# DUF6894 domain: nanobody substitution notes

The target was a DUF6894 domain-containing protein from Phenylobacterium, and the binder was a nanobody, a single-domain antibody that reaches its target mainly through three loops (CDR1, CDR2 and CDR3). Structures and binding changes alike are a computational model's predictions; none of them was measured.

Target sequence: MKRYFFHISYGDEFPDREGTSLPDLKSARRNAMELLGRMLVDESDSFWDKPNILVTVADADGLVLWTVETIGLASTAVGKRA

Starting nanobody: DVQLQESGGGSVQAGGSLTLSCTASGLTFGYTRMGWYRQAPGKERELIATISNGGSIKYKDSVQGRFIITRDNTGDNTKSTVTLQMNRLKPEDTAVYYCNTRDYNKDSETWGQGTRVTVSS

Folding the sequences together gives this model.
């Protein structure tokens, strides 16, 4: 079991101050995907105001292990049909 | 530990208004959903309104247009206050109202102790 930290950037910064004890890096990766998924579901109405969510996974020493990012991109066709 | 402090309940005549307040402190994961649920006697607890740090707001259909949820966070996001303005109250709004927080990282919830709202005909 090691402690991993899941920092969120979504218009502002939302640091993880407590961390989560997980058995391995694979579990930490899965947790980040599940966290991102829960946010996407609940933020679906407002996501397009700031269409970028970043989840950063760090270890207890503050070493960034990896990030996952969701980006919404609107084509120029949306502006023409509006 | 997350601590929830609720206030604002009471009795009111039909058509009246009440404001509920809930302050969450000790938040260690800075991204949360906060909201209000209610439970009438003999019924299941039901979602009334939620608001996230991202600004996403959801209402139960029967309160849409009558209830307004707002949220204020400290700059470090360790403390948040959510307010439910309840207008044009009806007897069917009578219930115990519970403040709730959801920690998206652990997918866990913390519940307030409940605030009784009674709406008389």
């Amino acid at each position: 079991m090691k402690r991993y930290f899941f920092h969120i950037s979504y218009g502002d910064e939302f640091p993880d101050r407590e961390g989560t004890s997980l058995p391995d890096l694979k579990s930490a990766r899965r947790n980040a995907m599940e966290l991102l998924g829960r946010m996407l579901v609940d933020e679906s109405d407002s996501f397009w105001d700031k269409p970028n969510i970043l989840v950063t996974v760090a270890d207890a020493d503050g070493l960034v292990l990896w990030t996952v990012e969701t980006i919404g991109l609107a084509s120029t066709a949306v502006g023409k049909r509006a | 530990d997350v601590q929830l402090q609720e206030s604002g309940g009471g009795s009111v005549q039909a058509g009246g208004s009440l404001t509920l307040s809930c302050t969450a402190s000790g938040l260690t994961f800075g991204y949360t959903r906060m909201g209000w649920y209610r439970q009438a006697p003999g019924k299941e607890r039901e979602l009334i309104a939620t608001i996230s740090n991202g600004g996403s707001i959801k209402y139960k259909d029967s309160v849409q247009g009558r209830f307004i949820i707002t949220r204020d966070n400290t700059g470090d996001n360790t403390k948040s206050t959510v307010t439910l303005q309840m207008n044009r109250l009806k007897p069917e709004d009578t219930a115990v109202y519970y403040c709730n927080t959801r920690d998206y990282n652990k997918d866990s919830e913390t519940w307030g102790q409940g605030t009784r709202v009674t709406v008389s005909s």

Residues are numbered sequentially along each chain shown, not by an antibody scheme.

## The site and the starting interface

The site combined a helix, a strand surface and a loop. The target's helix offered R38, M39, D42 and E43, with L35 at one end and D45 and S46 at the other. Its strands contributed the greasy F6 and I8, and its loops added Y10, F14, P15, D16, R17 and E18. Oily patches therefore sat among charges, with acids especially common.

In the starting model, the binder's CDR1 covered much of this ground. F29 lay against the target's F6, I8, D16 and L35, while Y31 packed on I8, Y10, F14, M39 and E43 and hydrogen-bonded to E43. R33 formed a salt bridge with D42. From CDR3, R102 also paired with D42, Y104 lay along the helix, and K106 paired with E18. CDR2 played a smaller part, through S52 and N53.

## Y104E with N105E

This mutant placed two acids side by side in CDR3. Y104 had packed on the target's R38, M39 and D42, with a side-chain hydrogen bond to D42 and a backbone one to R38. N105 had hydrogen-bonded to the target's T20 and N31, and its backbone to R38. The pair appeared strongly detrimental to predicted binding, so the starting design remained the current lead. E104 gained a salt bridge with R38 but sat close to the like-charged D42, and E105 came near D16. The whole pose shifted, and F29 and Y31 lost contacts with I8. Repulsion between acids is a likely contributor, though the two substitutions cannot be separated.

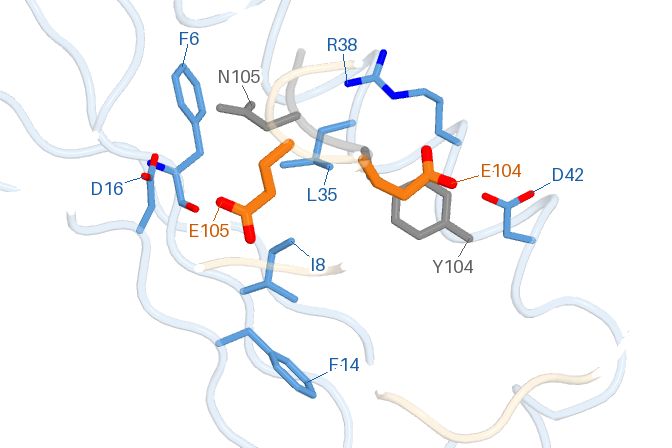
Close-up of Y104E and N105E, with the old side chains in gray, the new ones in orange and the target's F6, I8, F14, D16, L35, R38 and D42 in blue. In every panel, a dashed line is a polar contact in that particular model; the text follows the consensus of the predictions, so the two can differ.

## S56N with Y104L

The next mutant changed S56 in CDR2, which had only grazed the target's E43 and S46, and again replaced Y104, which packed on R38, M39 and D42 and hydrogen-bonded to D42. With S56N and Y104L together, predicted binding held steady, and the lead did not change. N56 now packed on E43. L104 kept its backbone hydrogen bond to R38 and its packing on M39, but lost the side-chain hydrogen bond to D42. Leucine is nonpolar, which probably suited M39 well enough to offset some of what the tyrosine had supplied.

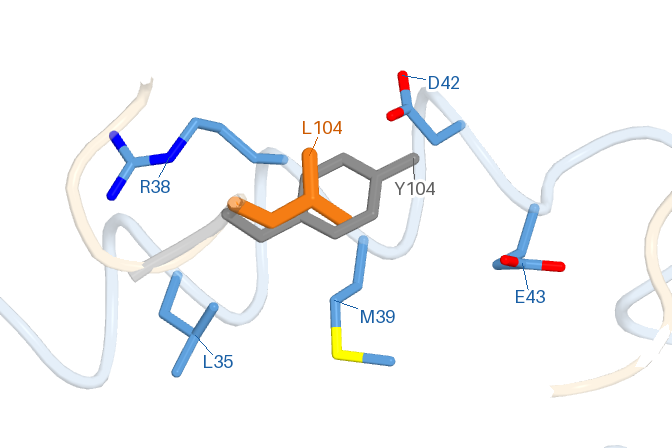
Close-up of Y104L, with the target's L35, R38, M39, D42 and E43 drawn.

## F29R with Y31V

Both substitutions fell in CDR1. F29 had packed on the target's F6, I8, D16 and L35; Y31 had packed on I8, Y10, F14, M39 and E43 and hydrogen-bonded to E43. The double mutant's affinity for the target was estimated to be lower than that of the current lead, which stayed in place. R29 swung to new partners, forming a salt bridge with E18 and hydrogen bonds to T20 and the backbone of G19. V31 still packed on I8, F14 and M39, but could not replace the hydrogen bond to E43. The new polar contacts probably did not repay the lost aromatic surface, although the model does not say which substitution cost more.

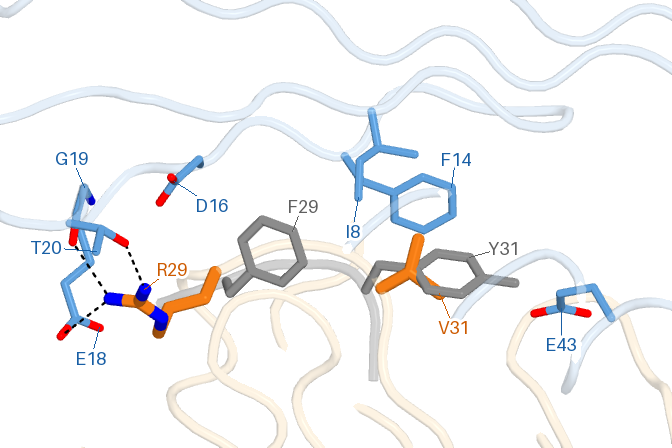
Close-up of F29R and Y31V, with the target's I8, F14, D16, E18, G19, T20 and E43 drawn.

## R33K with Y104F

Here one positive residue replaced another in CDR1, and Y104 lost only its hydroxyl group. R33 had formed a salt bridge with the target's D42. Y104 had packed on R38, M39 and D42, with its side chain hydrogen-bonded to D42. On this prediction, R33K and Y104F together would make binding stronger, and the double mutant became the current lead. K33 now paired with both D42 and E43, while F104 kept the packing and the backbone hydrogen bond to R38. Elsewhere, F29 moved from I8, D16 and L35 to P15 and R17, and N105 hydrogen-bonded to the backbone of F6. Reaching two acids rather than one may have helped, but the gain belongs to the pair.

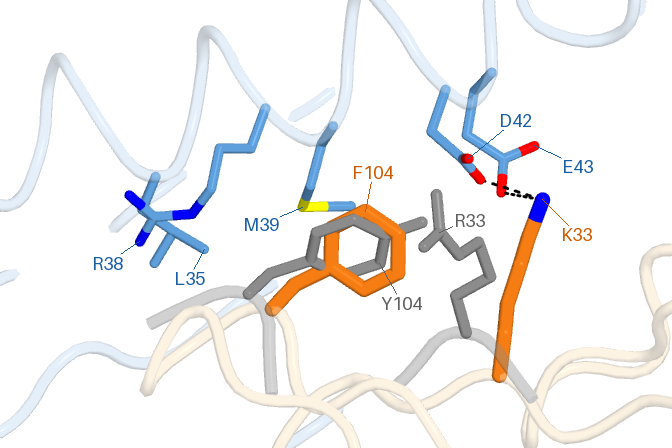
Close-up of R33K and Y104F, with the target's L35, R38, M39, D42 and E43 drawn.

## F29N with F104Y

This mutant put a small polar residue at 29 and restored tyrosine at 104. In the lead, F29 packed on the target's P15 and R17, and F104 on R38, M39 and D42. Following the two substitutions, the binder was predicted to bind about as tightly as the current lead, which was kept. N29 had no steady contact with the target. Y104 recovered its hydrogen bond to D42, but K33 lost its salt bridge with that same residue. That exchange may explain the flat result.

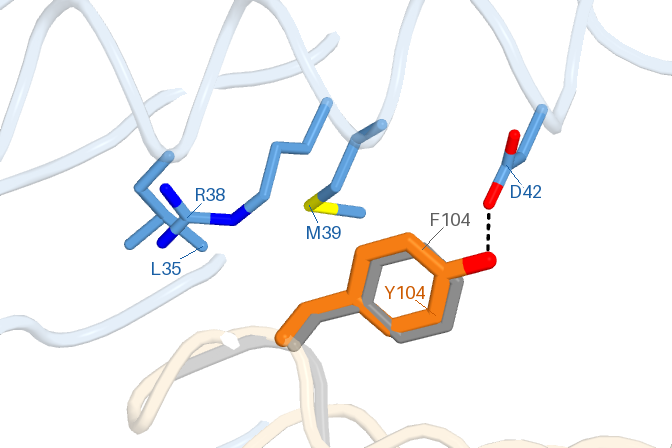
Close-up of F104Y, with the target's L35, R38, M39 and D42 drawn.

## N105Y

N105, in CDR3, hydrogen-bonded through its side chain to the backbone of the target's F6. Scoring of N105Y against the target placed it level with the current lead in predicted binding, so the lead stood. Y105 packed on F6, I8, D16 and L35, a clear gain in aromatic contact. Against that, D107 lost its salt bridge with R38, and K58 lost a hydrogen bond to the backbone of D42. The gains and losses plausibly cancelled.

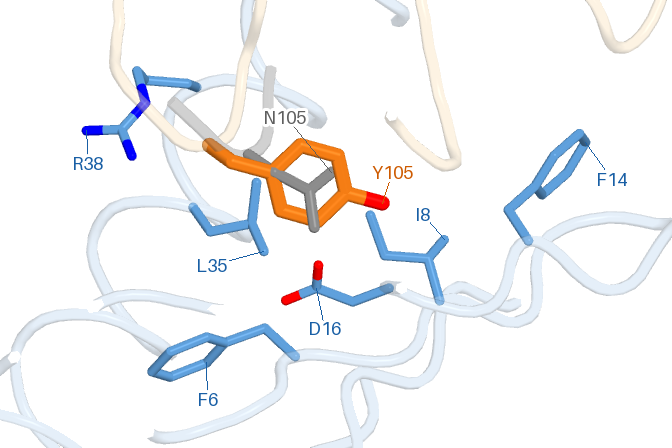
Close-up of N105Y, with the target's F6, I8, F14, D16, L35 and R38 drawn.

## G54K with R102S

G54, in CDR2, had only brushed the target's F14, whereas R102, in CDR3, formed a salt bridge with D42. The combination appeared detrimental to predicted binding and was not carried forward. K54 packed on Y10, but S102 had no steady contact. Y31 lost its packing on Y10, and K33 its salt bridge with E43. Serine carries no charge to pair with D42, a probable part of the cost, though G54K could also have contributed.

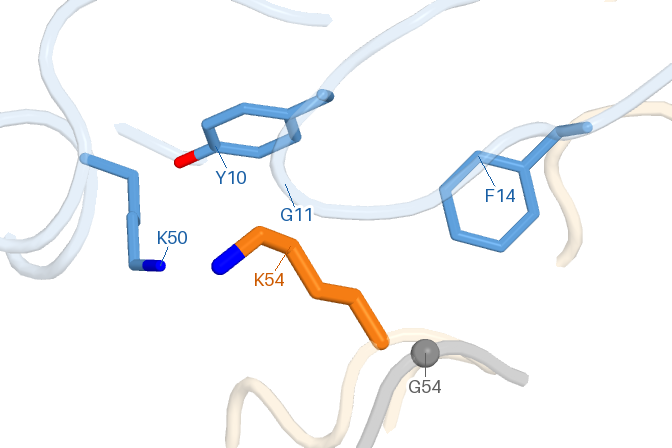
Close-up of G54K, with the target's Y10, G11, F14 and K50 drawn.

## F104Y

This mutant returned tyrosine to position 104 on its own. F104 packed on the target's R38, M39 and D42, and its backbone hydrogen-bonded to R38. With F104Y, predicted binding held steady, and the lead was unchanged. Y104 preserved all of those contacts and added a hydrogen bond to D42, while K33 lost its salt bridge with E43. Either aromatic ring seemed to serve here, which hints that R33K mattered more in the earlier pair without proving it.

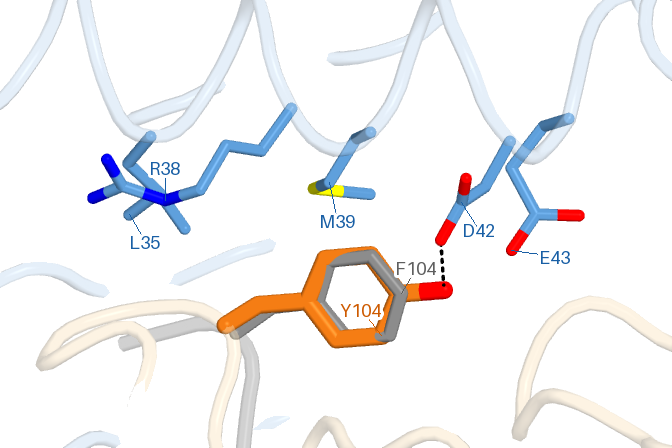
Close-up of F104Y, with the target's L35, R38, M39, D42 and E43 drawn.

## Y31R with R102Q

Y31 packed on the target's Y10, F14 and M39 and hydrogen-bonded to E43; R102 formed a salt bridge with D42. The double mutant's affinity was estimated to be far lower than that of the current lead, which was retained. R31 turned to I8, L35 and D16, Q102 made no steady contact, and the pose shifted. Swapping the aromatic ring for a charged chain probably disturbed the packing around F14, while neutral Q102 could not keep the salt bridge. Their shares of the loss remain unknown.

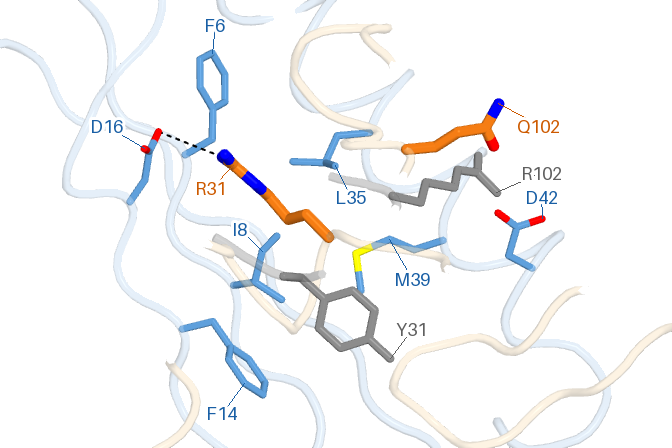
Close-up of Y31R and R102Q, with the target's F6, I8, F14, D16, L35, M39 and D42 drawn.

## R102K with K106G

Both changes lay in CDR3. R102 paired with the target's D42, and K106 packed on E18 and formed a salt bridge with it. On this prediction, the double mutant would make binding much weaker, and the lead stayed. Although K102 kept the positive charge, it made no steady contact, and G106 merely skimmed R38. Glycine has no side chain to pair with E18, so losing both charged contacts is a reasonable explanation.

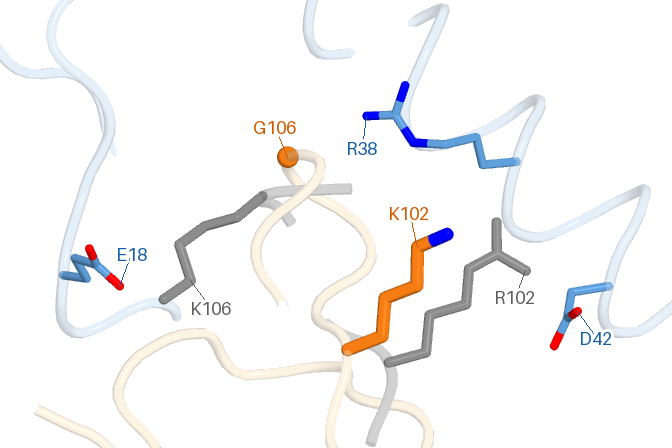
Close-up of R102K and K106G, with the target's E18, R38 and D42 drawn.

## Y31N

This substitution tested position 31 alone, where tyrosine packed on the target's Y10, F14 and M39 and hydrogen-bonded to E43. Following Y31N, the binder was expected to bind the target far less tightly, and the lead was kept. The model could not settle on a reliable arrangement, so no new contacts can be read. Asparagine is smaller and lacks an aromatic ring, which would leave the oily surface poorly covered.

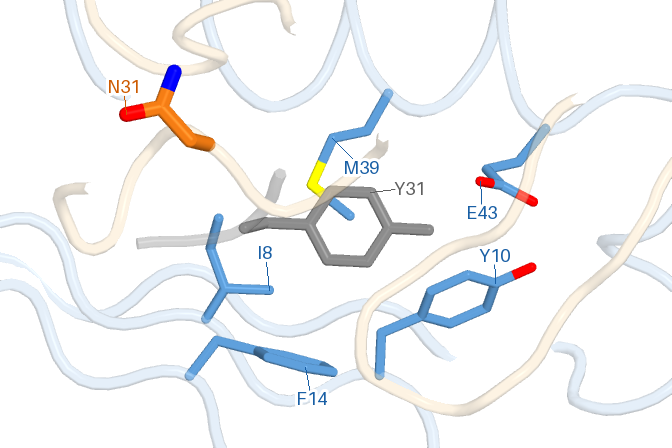
Close-up of Y31N laid onto the earlier design's pose, with the target's I8, Y10, F14, M39 and E43 drawn.

## Y31V with K33Y

Two CDR1 positions changed together. Y31 had the contacts just described, and K33 packed on the target's D42 and formed salt bridges with D42 and E43. Scoring placed this mutant far below the current lead in predicted binding, and it was dropped. Again no dependable pose emerged. The likely cost includes K33's positive charge, which tyrosine cannot supply beside two acids, but the effect of Y31V cannot be separated from it.

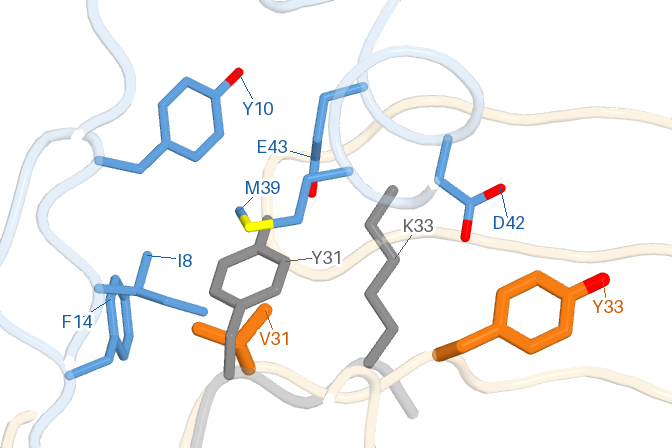
Close-up of Y31V and K33Y, with the target's I8, Y10, F14, M39, D42 and E43 drawn.

## Y31K with F104S

This mutant replaced two aromatic residues. Y31 packed on the target's Y10, F14 and M39, while F104 packed on R38, M39 and D42. The pair appeared strongly detrimental to predicted binding, leaving the lead as it was. The model gave no trustworthy placement for either new side chain. Both rings near M39 were gone, and neither lysine nor serine offers comparable nonpolar surface, though the damage cannot be divided between them.

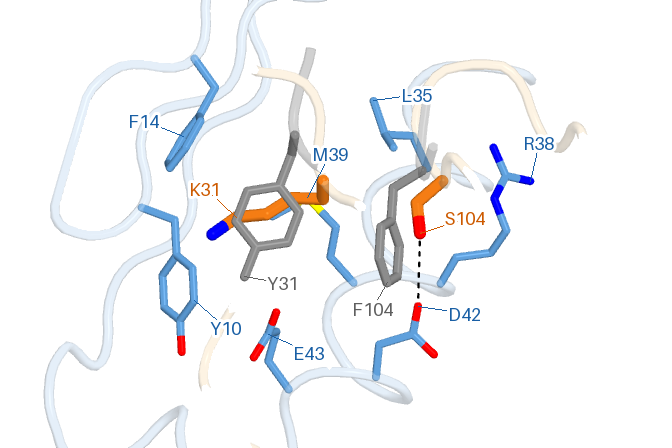
Close-up of Y31K and F104S, with the target's Y10, F14, L35, R38, M39, D42 and E43 drawn.

## Y31M

Methionine offered a nonpolar alternative to Y31, which packed on the target's Y10, F14 and M39 and hydrogen-bonded to E43. With Y31M, predicted binding weakened sharply, and the lead held. M31 still packed on all three residues and also reached I8, but the hydrogen bond to E43 was gone, as was K33's salt bridge with E43. Oily contact alone was apparently not enough; tyrosine's ring and polar hydroxyl together seemed to matter.

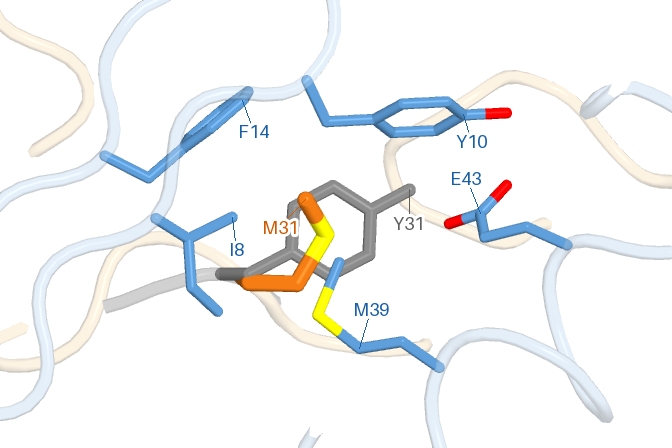
Close-up of Y31M, with the target's I8, Y10, F14, M39 and E43 drawn.

## F29N

Now the asparagine at position 29 was tried with F104 left in place. F29 packed on the target's P15 and R17. The F29N variant's affinity for the target was estimated to be higher than that of the current lead, and it became the new one. N29 packed on R17 only, and K58 lost its hydrogen bond to the backbone of D42. The contacts do not account for the gain, since there were fewer of them. A small polar side chain may simply be more at ease than an exposed phenylalanine beside a charged arginine.

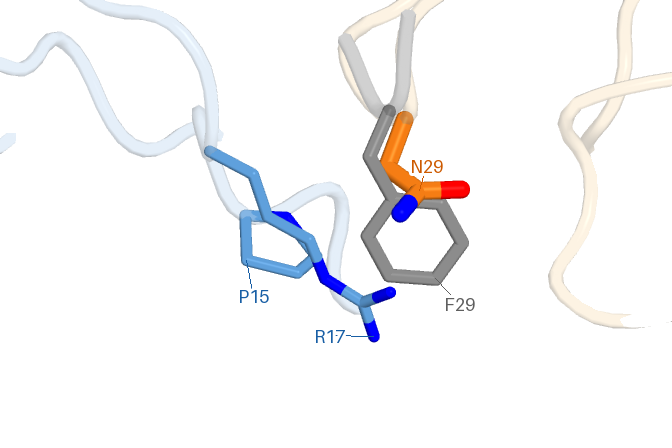
Close-up of F29N, with the target's P15 and R17 drawn.

## D107Y

D107, near the end of CDR3, packed on the target's R38 and formed a salt bridge with it. On this prediction, D107Y would make binding weaker, so the lead was kept. Y107 still packed on R38 but had no negative charge to pair with it. K58 picked up a salt bridge with D45, which evidently did not compensate. Loss of the charge pairing at R38 is the simplest explanation.

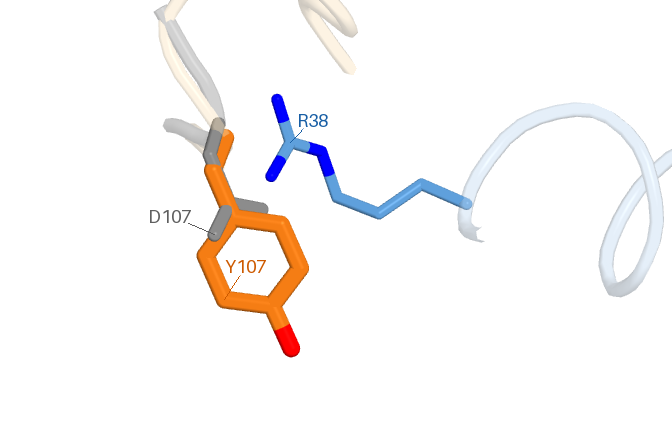
Close-up of D107Y, with the target's R38 drawn.

## F104D

The last substitution put an acid at position 104, where phenylalanine packed on the target's R38, M39 and D42. Following F104D, the binder was expected to bind the target far less tightly, and the lead remained. D104 kept the backbone hydrogen bond to R38 but lost the packing and sat close to the like-charged D42. K106 also gave up its salt bridge with E18. A small, negatively charged side chain was probably a poor match for both M39 and D42.

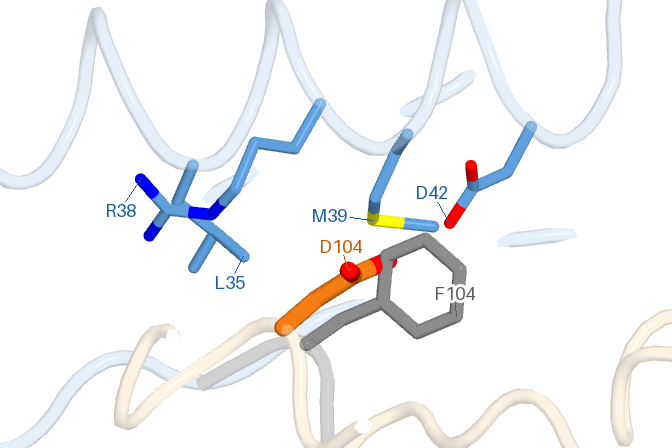
Close-up of F104D, with the target's L35, R38, M39 and D42 drawn.

## The final design

The best design overall was the F29N mutant, which also carried R33K and Y104F. It was predicted to bind better than the starting nanobody, with a confidently modelled interface.

Final nanobody: DVQLQESGGGSVQAGGSLTLSCTASGLTNGYTKMGWYRQAPGKERELIATISNGGSIKYKDSVQGRFIITRDNTGDNTKSTVTLQMNRLKPEDTAVYYCNTRDFNKDSETWGQGTRVTVSS

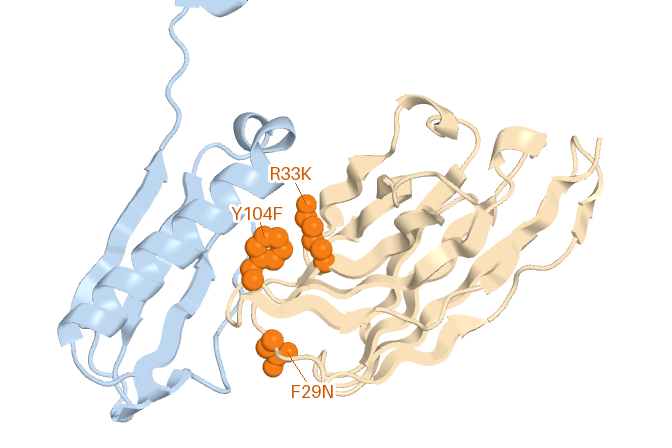
The whole final complex, with the target in pale blue, the binder in pale orange and the side chains that differ from the start as orange spheres.

## What this target wants from a binder

The predictions favored a binder that covers the target's oily residues with aromatic rings and meets its charges with opposite ones. Position 31 was the most demanding: tyrosine packed on Y10, F14 and M39 while hydrogen-bonding to E43, and neither asparagine nor methionine could stand in alone. Valine, arginine and lysine also appeared only in weaker mutants, always alongside another change.

Position 104 favored a nonpolar or aromatic side chain against M39. Phenylalanine and tyrosine were close to interchangeable, and leucine was tolerated alongside S56N. Aspartate was strongly disfavored, and glutamate fared badly in a pair, so acids near D42 are best avoided.

Positive charge suited positions 33, 102 and 106, facing D42, E43 and E18. Lysine at 33 was part of a winning pair, while arginine at 102 lost its salt bridge whenever it was replaced, even by lysine. None of these three positions was tested alone, so the advice is tentative. Position 107 favored a negative charge opposite R38.

Position 29 accepted asparagine, with a predicted gain when F104 was present but not when Y104 was. Position 105 tolerated tyrosine without benefit. More contacts did not reliably mean stronger predicted binding, so a new contact is worth weighing against those it displaces.